Nanobody substitutions against a Bacteroidales DUF721 protein

The chemical problem at this site was how to cover a mostly helical surface where nonpolar side chains lie beside polar and charged ones. The target was a DUF721 domain-containing protein from Bacteroidales, possibly a single domain of it, and the binder was a nanobody. All structures and binding outcomes here came from a model, and none was measured.

Target sequence: MKRFNTEGISDILGKFLREEGLEIPLLEHRALRAWPEVMGQAIARYTSDLRIRNGILYVKVSSAPLRQNLQMAHKSIADKINNHVGSHVLTDVRMV

Starting nanobody: EVQLVESGGGLVQAGGSLRLSCVASGITSSLDVVAWYRQPPGNERDWVATIAKDFTFYADSVKGRFTVSRDNAKNTLYLQMNSLEPEDTATYYCWDVLRKIWGQGTLVTVSS

Numbering runs sequentially along each chain, not by an antibody scheme. Each design was compared with the baseline, the best design up to that point.

1. The first design changed binder D to E at position 54 in CDR2 and L to N at position 98 in CDR3. D54 had no steady contact, while L98 rested on target Y46 and L66. The pair was predicted to reduce affinity and was dropped. The complex could not be modelled confidently. A polar amide may suit that nonpolar patch poorly, but neither substitution was tested alone.

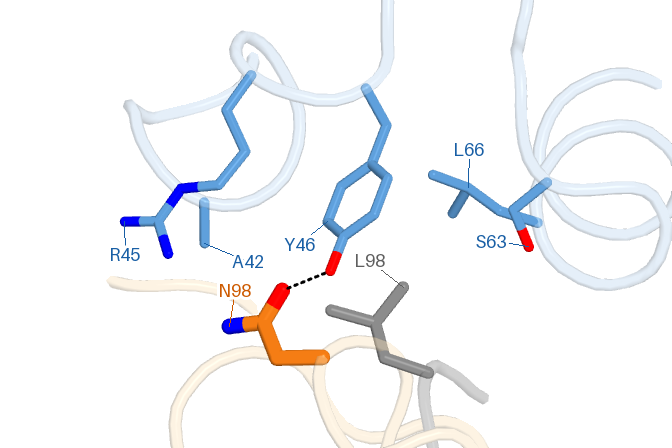
L98N near target Y46 and L66, with the old side chain gray, the new one orange and target residues blue. In every panel, a dashed line is a polar contact in that particular model; the description keeps to bonds found in a majority of the models.

2. Binder V went to F at position 33 in CDR1, where valine touched target I43. I'd call this a heavy loser for predicted binding, and V33 stayed. No reliable pose emerged, possibly because the ring needed more room than the valine had occupied.

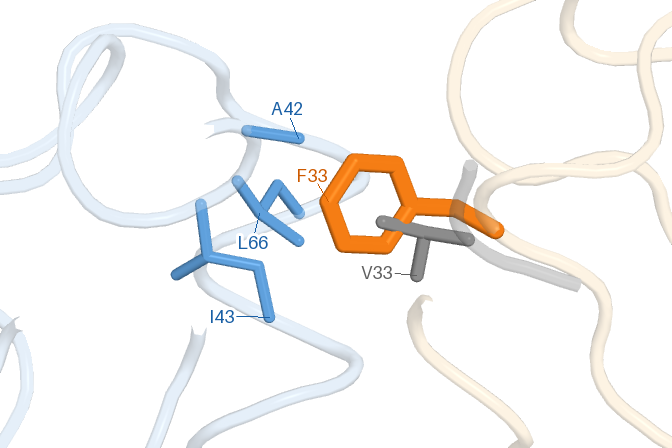
V33F with target A42, I43 and L66.

3. Binder V went to L at position 97 in CDR3, where valine met target P65, L66 and N69. The computed binding verdict was neutral, so the baseline stood. Leucine kept L66 and N69 but not P65, and binder L98 lost L66. The longer side chain apparently fitted without adding anything useful.

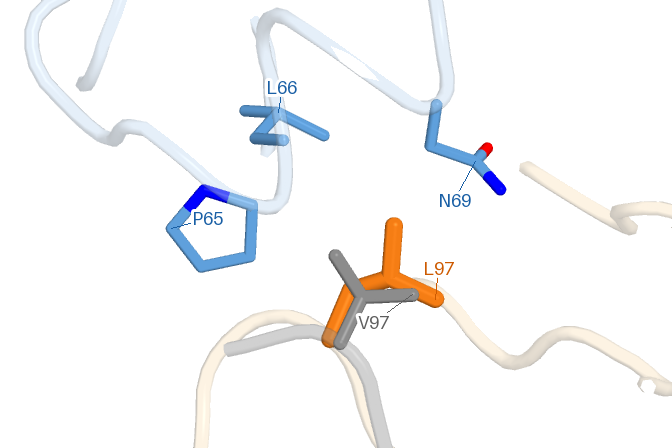
V97L with target P65, L66 and N69.

4. Binder A went to G at position 52 in CDR2, where alanine only grazed target M39 and I43. Binding was expected to be stronger, and this became the baseline. Glycine made no steady contact, but the backbone of binder D54 gained a hydrogen bond to target K80, and binder F55 traded target V38 for I43. Removing the methyl group may have let the loop settle more closely.

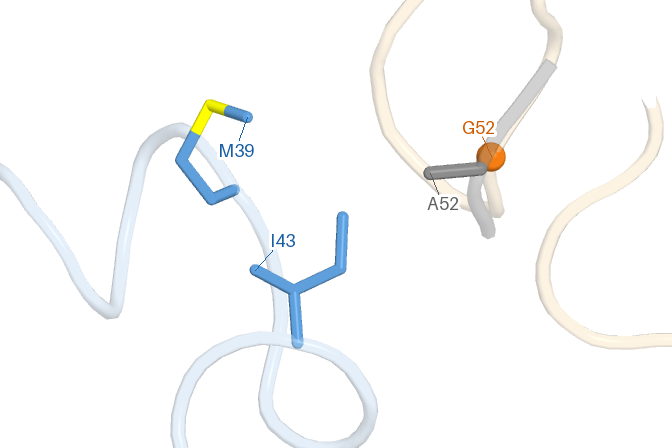
A52G with target M39 and I43.

5. Binder Y went to G at position 58 in CDR2, where tyrosine just brushed target S76. Per the model, this probably lowered affinity sharply, so Y58 was retained. Glycine had no steady contact, but so small a contact loss does not explain the result. Tyrosine may have supported the binder's own structure.

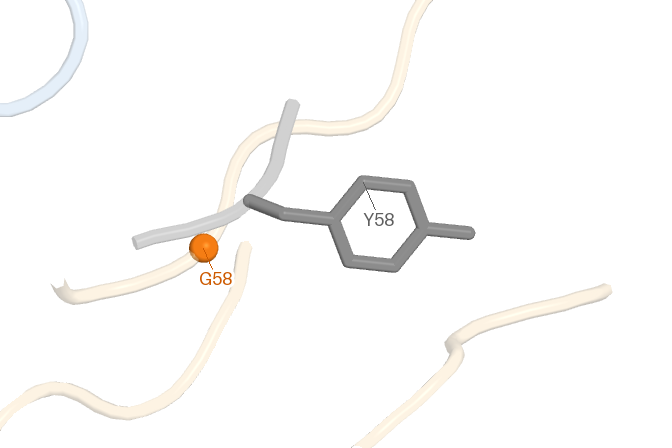
Y58G, with no target residue close enough to be drawn.

6. Binder S went to R at position 30 in CDR1, where serine had no lasting contact. The binder was predicted to grip the target about the same, and the baseline held. Arginine found no steady partner either, suggesting that this position lay outside the working interface.

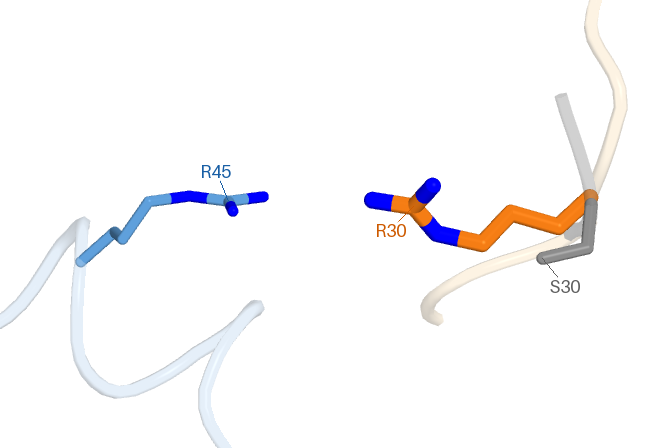
S30R with target R45.

7. This design changed binder V to S at position 33 and F to W at position 57 in CDR2. V33 touched target I43, and F57 lay across M39, A73, S76, I77 and K80. The variant was modelled as affinity-reducing and set aside. Serine still met I43, while tryptophan gained L70 but lost S76 and K80. The pose shifted: binder Y37 switched its hydrogen bond from target N69 to the P65 backbone, binder W47 bonded to N69, and binder V97 and L98 lost N69 and Y46, respectively. The larger ring may have displaced the binder, though serine could have contributed.

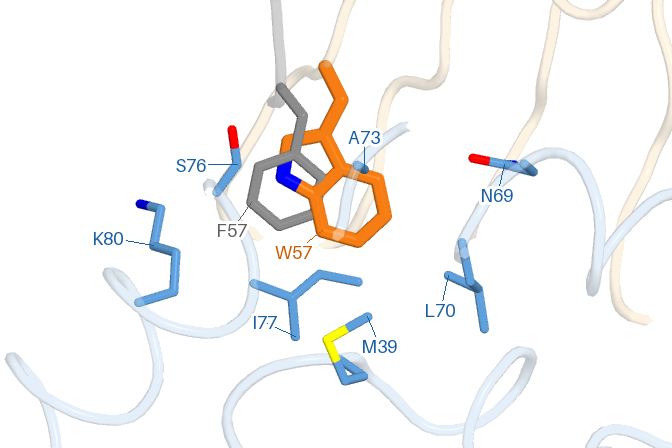
F57W with surrounding target residues, including M39, L70, A73 and I77.

8. Binder F went to L at position 57 and Y to D at position 58. F57 spanned the target from M39 to K80, while Y58 skimmed S76. I'd call the pair a predicted loser, and it was not kept. Leucine lost M39, and aspartate still only skimmed S76. The backbone bond to target K80 passed from binder D54 to T56, and binder F55 lost K80. Leucine's shorter reach was a plausible cause, though not isolated here.

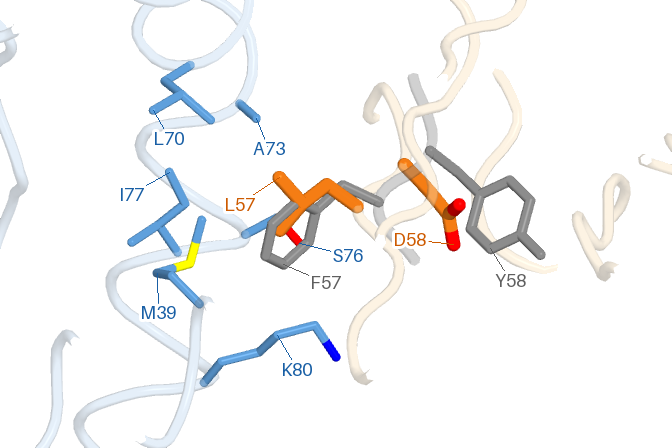
F57L and Y58D with nearby target residues, including M39, S76, I77 and K80.

9. Binder F went to I at position 57, replacing the ring that covered target M39, A73, S76, I77 and K80. The computed verdict was strongly unfavorable, and F57 remained. The model could not place the binder with confidence. Isoleucine is also hydrophobic, so the site probably depended on shape, which a side chain branched near the backbone matched poorly.

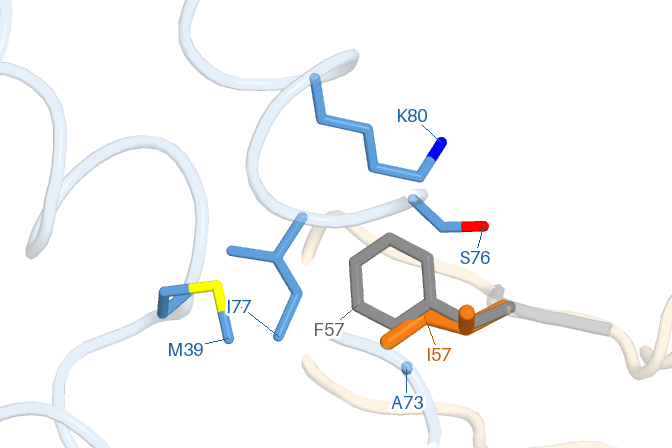
F57I with target M39, A73, S76, I77 and K80.

10. Binder F went to L at position 55 and Y to R at position 58. F55 contacted target M39, I43 and K80, and Y58 lightly touched S76. Expected binding was far weaker than the baseline's, so both were discarded. Leucine reached only V38 and M39, arginine had no steady contact, and binder D54 lost its bond to K80. Losing either aromatic ring could have been responsible.

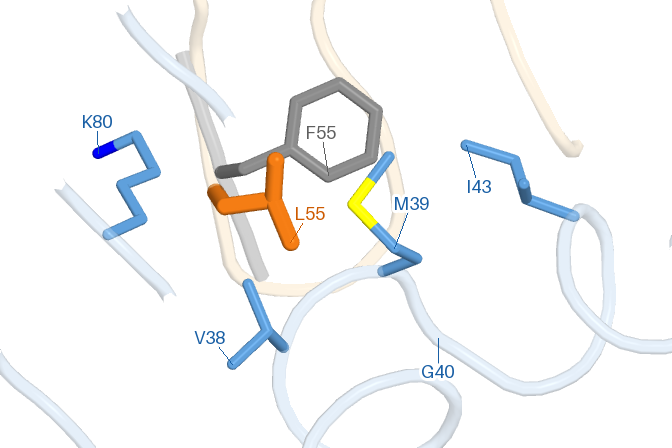
F55L with target V38, M39, G40, I43 and K80.

11. Binder T went to S at position 50 in CDR2 and F to I at position 57. T50 leaned on and hydrogen-bonded to target N69, while F57 covered the patch around I77. Per the model, affinity probably fell steeply, and the baseline was unchanged. No trustworthy pose was found. Isoleucine alone had done likewise in design 9, so serine's effect could not be read.

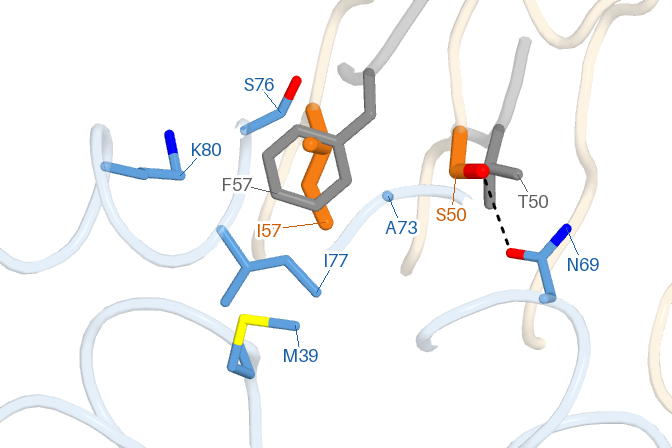
F57I and T50S with nearby target residues, including M39, N69 and I77.

12. Binder D went to I at position 54 and K to Q at position 100 in CDR3. D54 bonded through its backbone to target K80, and K100 touched P65. The binder was predicted to grip better, and both substitutions entered the baseline. Isoleucine gave up that bond but settled against V38, M39 and G40, while glutamine kept P65. Added nonpolar contact was a likely benefit, although the credit could not be divided.

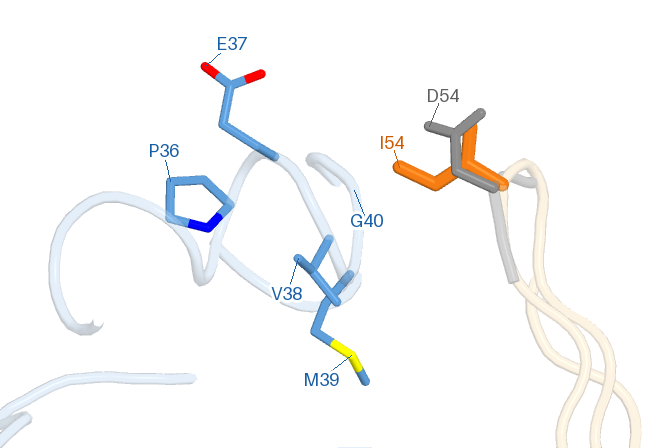
D54I with target P36, E37, V38, M39 and G40.

13. Binder F went to L at position 57, this time alone, where the ring still met target M39, A73, S76, I77 and K80. The change was computed to reduce affinity and was rejected. Leucine again lost M39, while binder I54 lost target V38 and binder F55 lost K80. A backbone bond from binder T56 to K80 and a salt bridge from binder D60 to target K75 appeared, but seemingly did not compensate for the poorer packing.

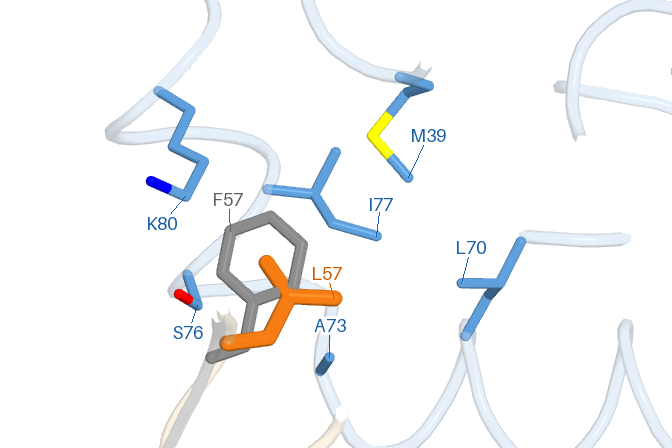
F57L with target M39, L70, A73, S76, I77 and K80.

14. Binder F went to K at position 55 and L to R at position 98. F55 lay against target M39, I43 and K80, and L98 against Y46 and L66. I'd call this a large predicted loss, and neither was adopted. The pose was too uncertain to read contacts. Both substitutions put positive charge on largely nonpolar patches, one beside K80, and either could have been costly.

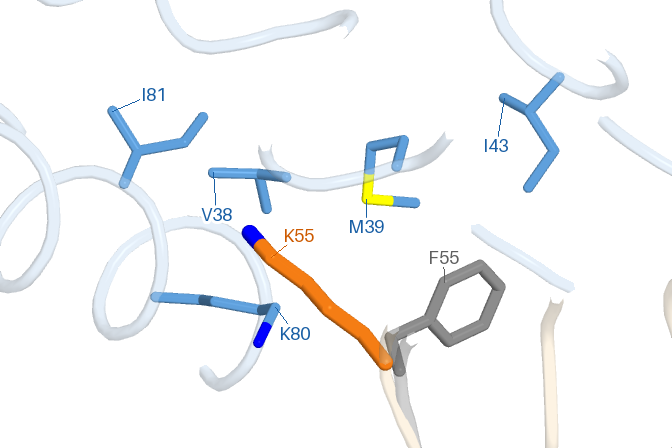
F55K laid onto the earlier design's pose, with target V38, M39, I43, K80 and I81.

15. Binder D went to E at position 32 in CDR1 and I to V at position 54. D32 scarcely reached target A42, while I54 contacted V38, M39 and G40. The modelled verdict was favorable, and this became the baseline. Glutamate rested on A42, and valine lost V38 and G40 but kept M39 and restored the backbone bond to K80. Binder V97 also regained target P65. Glutamate's reach, valine's compactness or both may have helped.

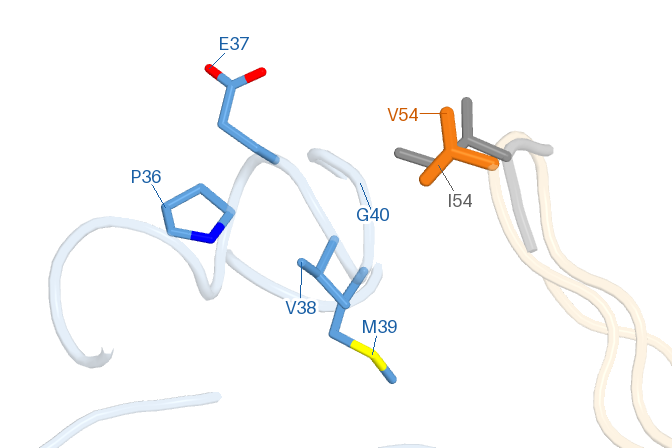
I54V with target P36, E37, V38, M39 and G40.

16. Binder F went to G at position 55 and F to L at position 57. Both rings touched target M39 and K80, with F55 also on I43 and F57 on A73, S76 and I77. Binding was expected to be much weaker, so the baseline remained. No confident complex formed. Leucine alone had cost less on an earlier baseline, suggesting that removing the F55 ring added to the damage.

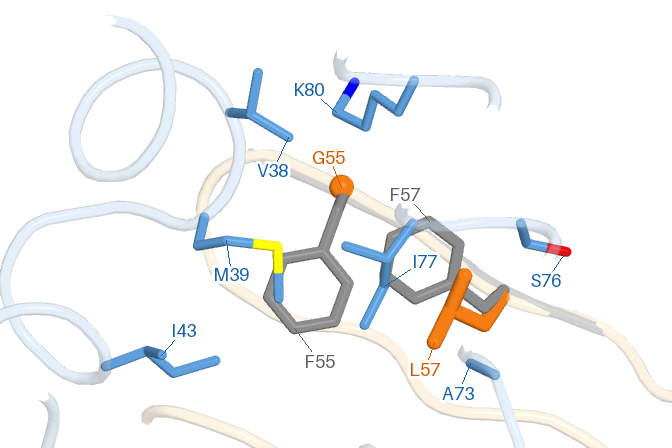
F57L and F55G laid onto the earlier design's pose, with target residues including M39, I43, I77 and K80.

Design 15 was the best overall, with a confidently modelled interface and far better predicted binding than the start. It carried D to E at position 32, A to G at position 52, D to V at position 54 and K to Q at position 100.

Final nanobody: EVQLVESGGGLVQAGGSLRLSCVASGITSSLEVVAWYRQPPGNERDWVATIGKVFTFYADSVKGRFTVSRDNAKNTLYLQMNSLEPEDTATYYCWDVLRQIWGQGTLVTVSS

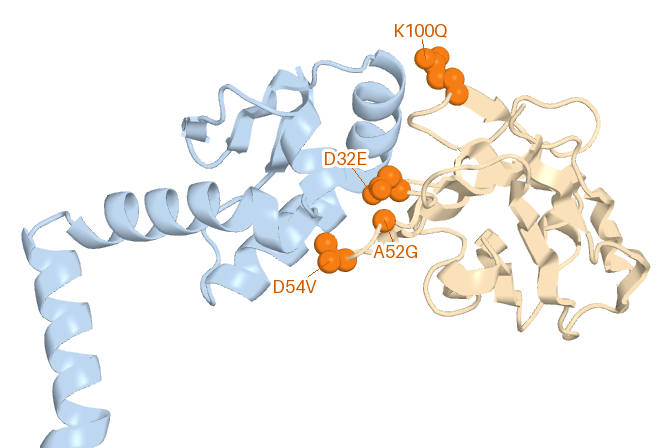
The final complex, with the target pale blue, the binder pale orange and side chains that differ from the start as orange spheres.

For this target, the predictions favored phenylalanine at binder positions 55 and 57, together covering target M39, I43 and the helix from A73 to K80. They favored glycine at 52 and a compact nonpolar residue at 54 that met M39 while its backbone bonded to K80. Binder V33 on target I43, V97 and L98 on the P65, L66 and Y46 region, and W47 on M72 and A73 supplied further packing, with binder Y37 and T50 hydrogen-bonding to target N69. Binder E32 and Q100 were favored only in combination with changes at 54. The predictions argued against replacing either phenylalanine, putting a bulky ring at 33 or removing Y58, and, less certainly, against polar or charged side chains at 98.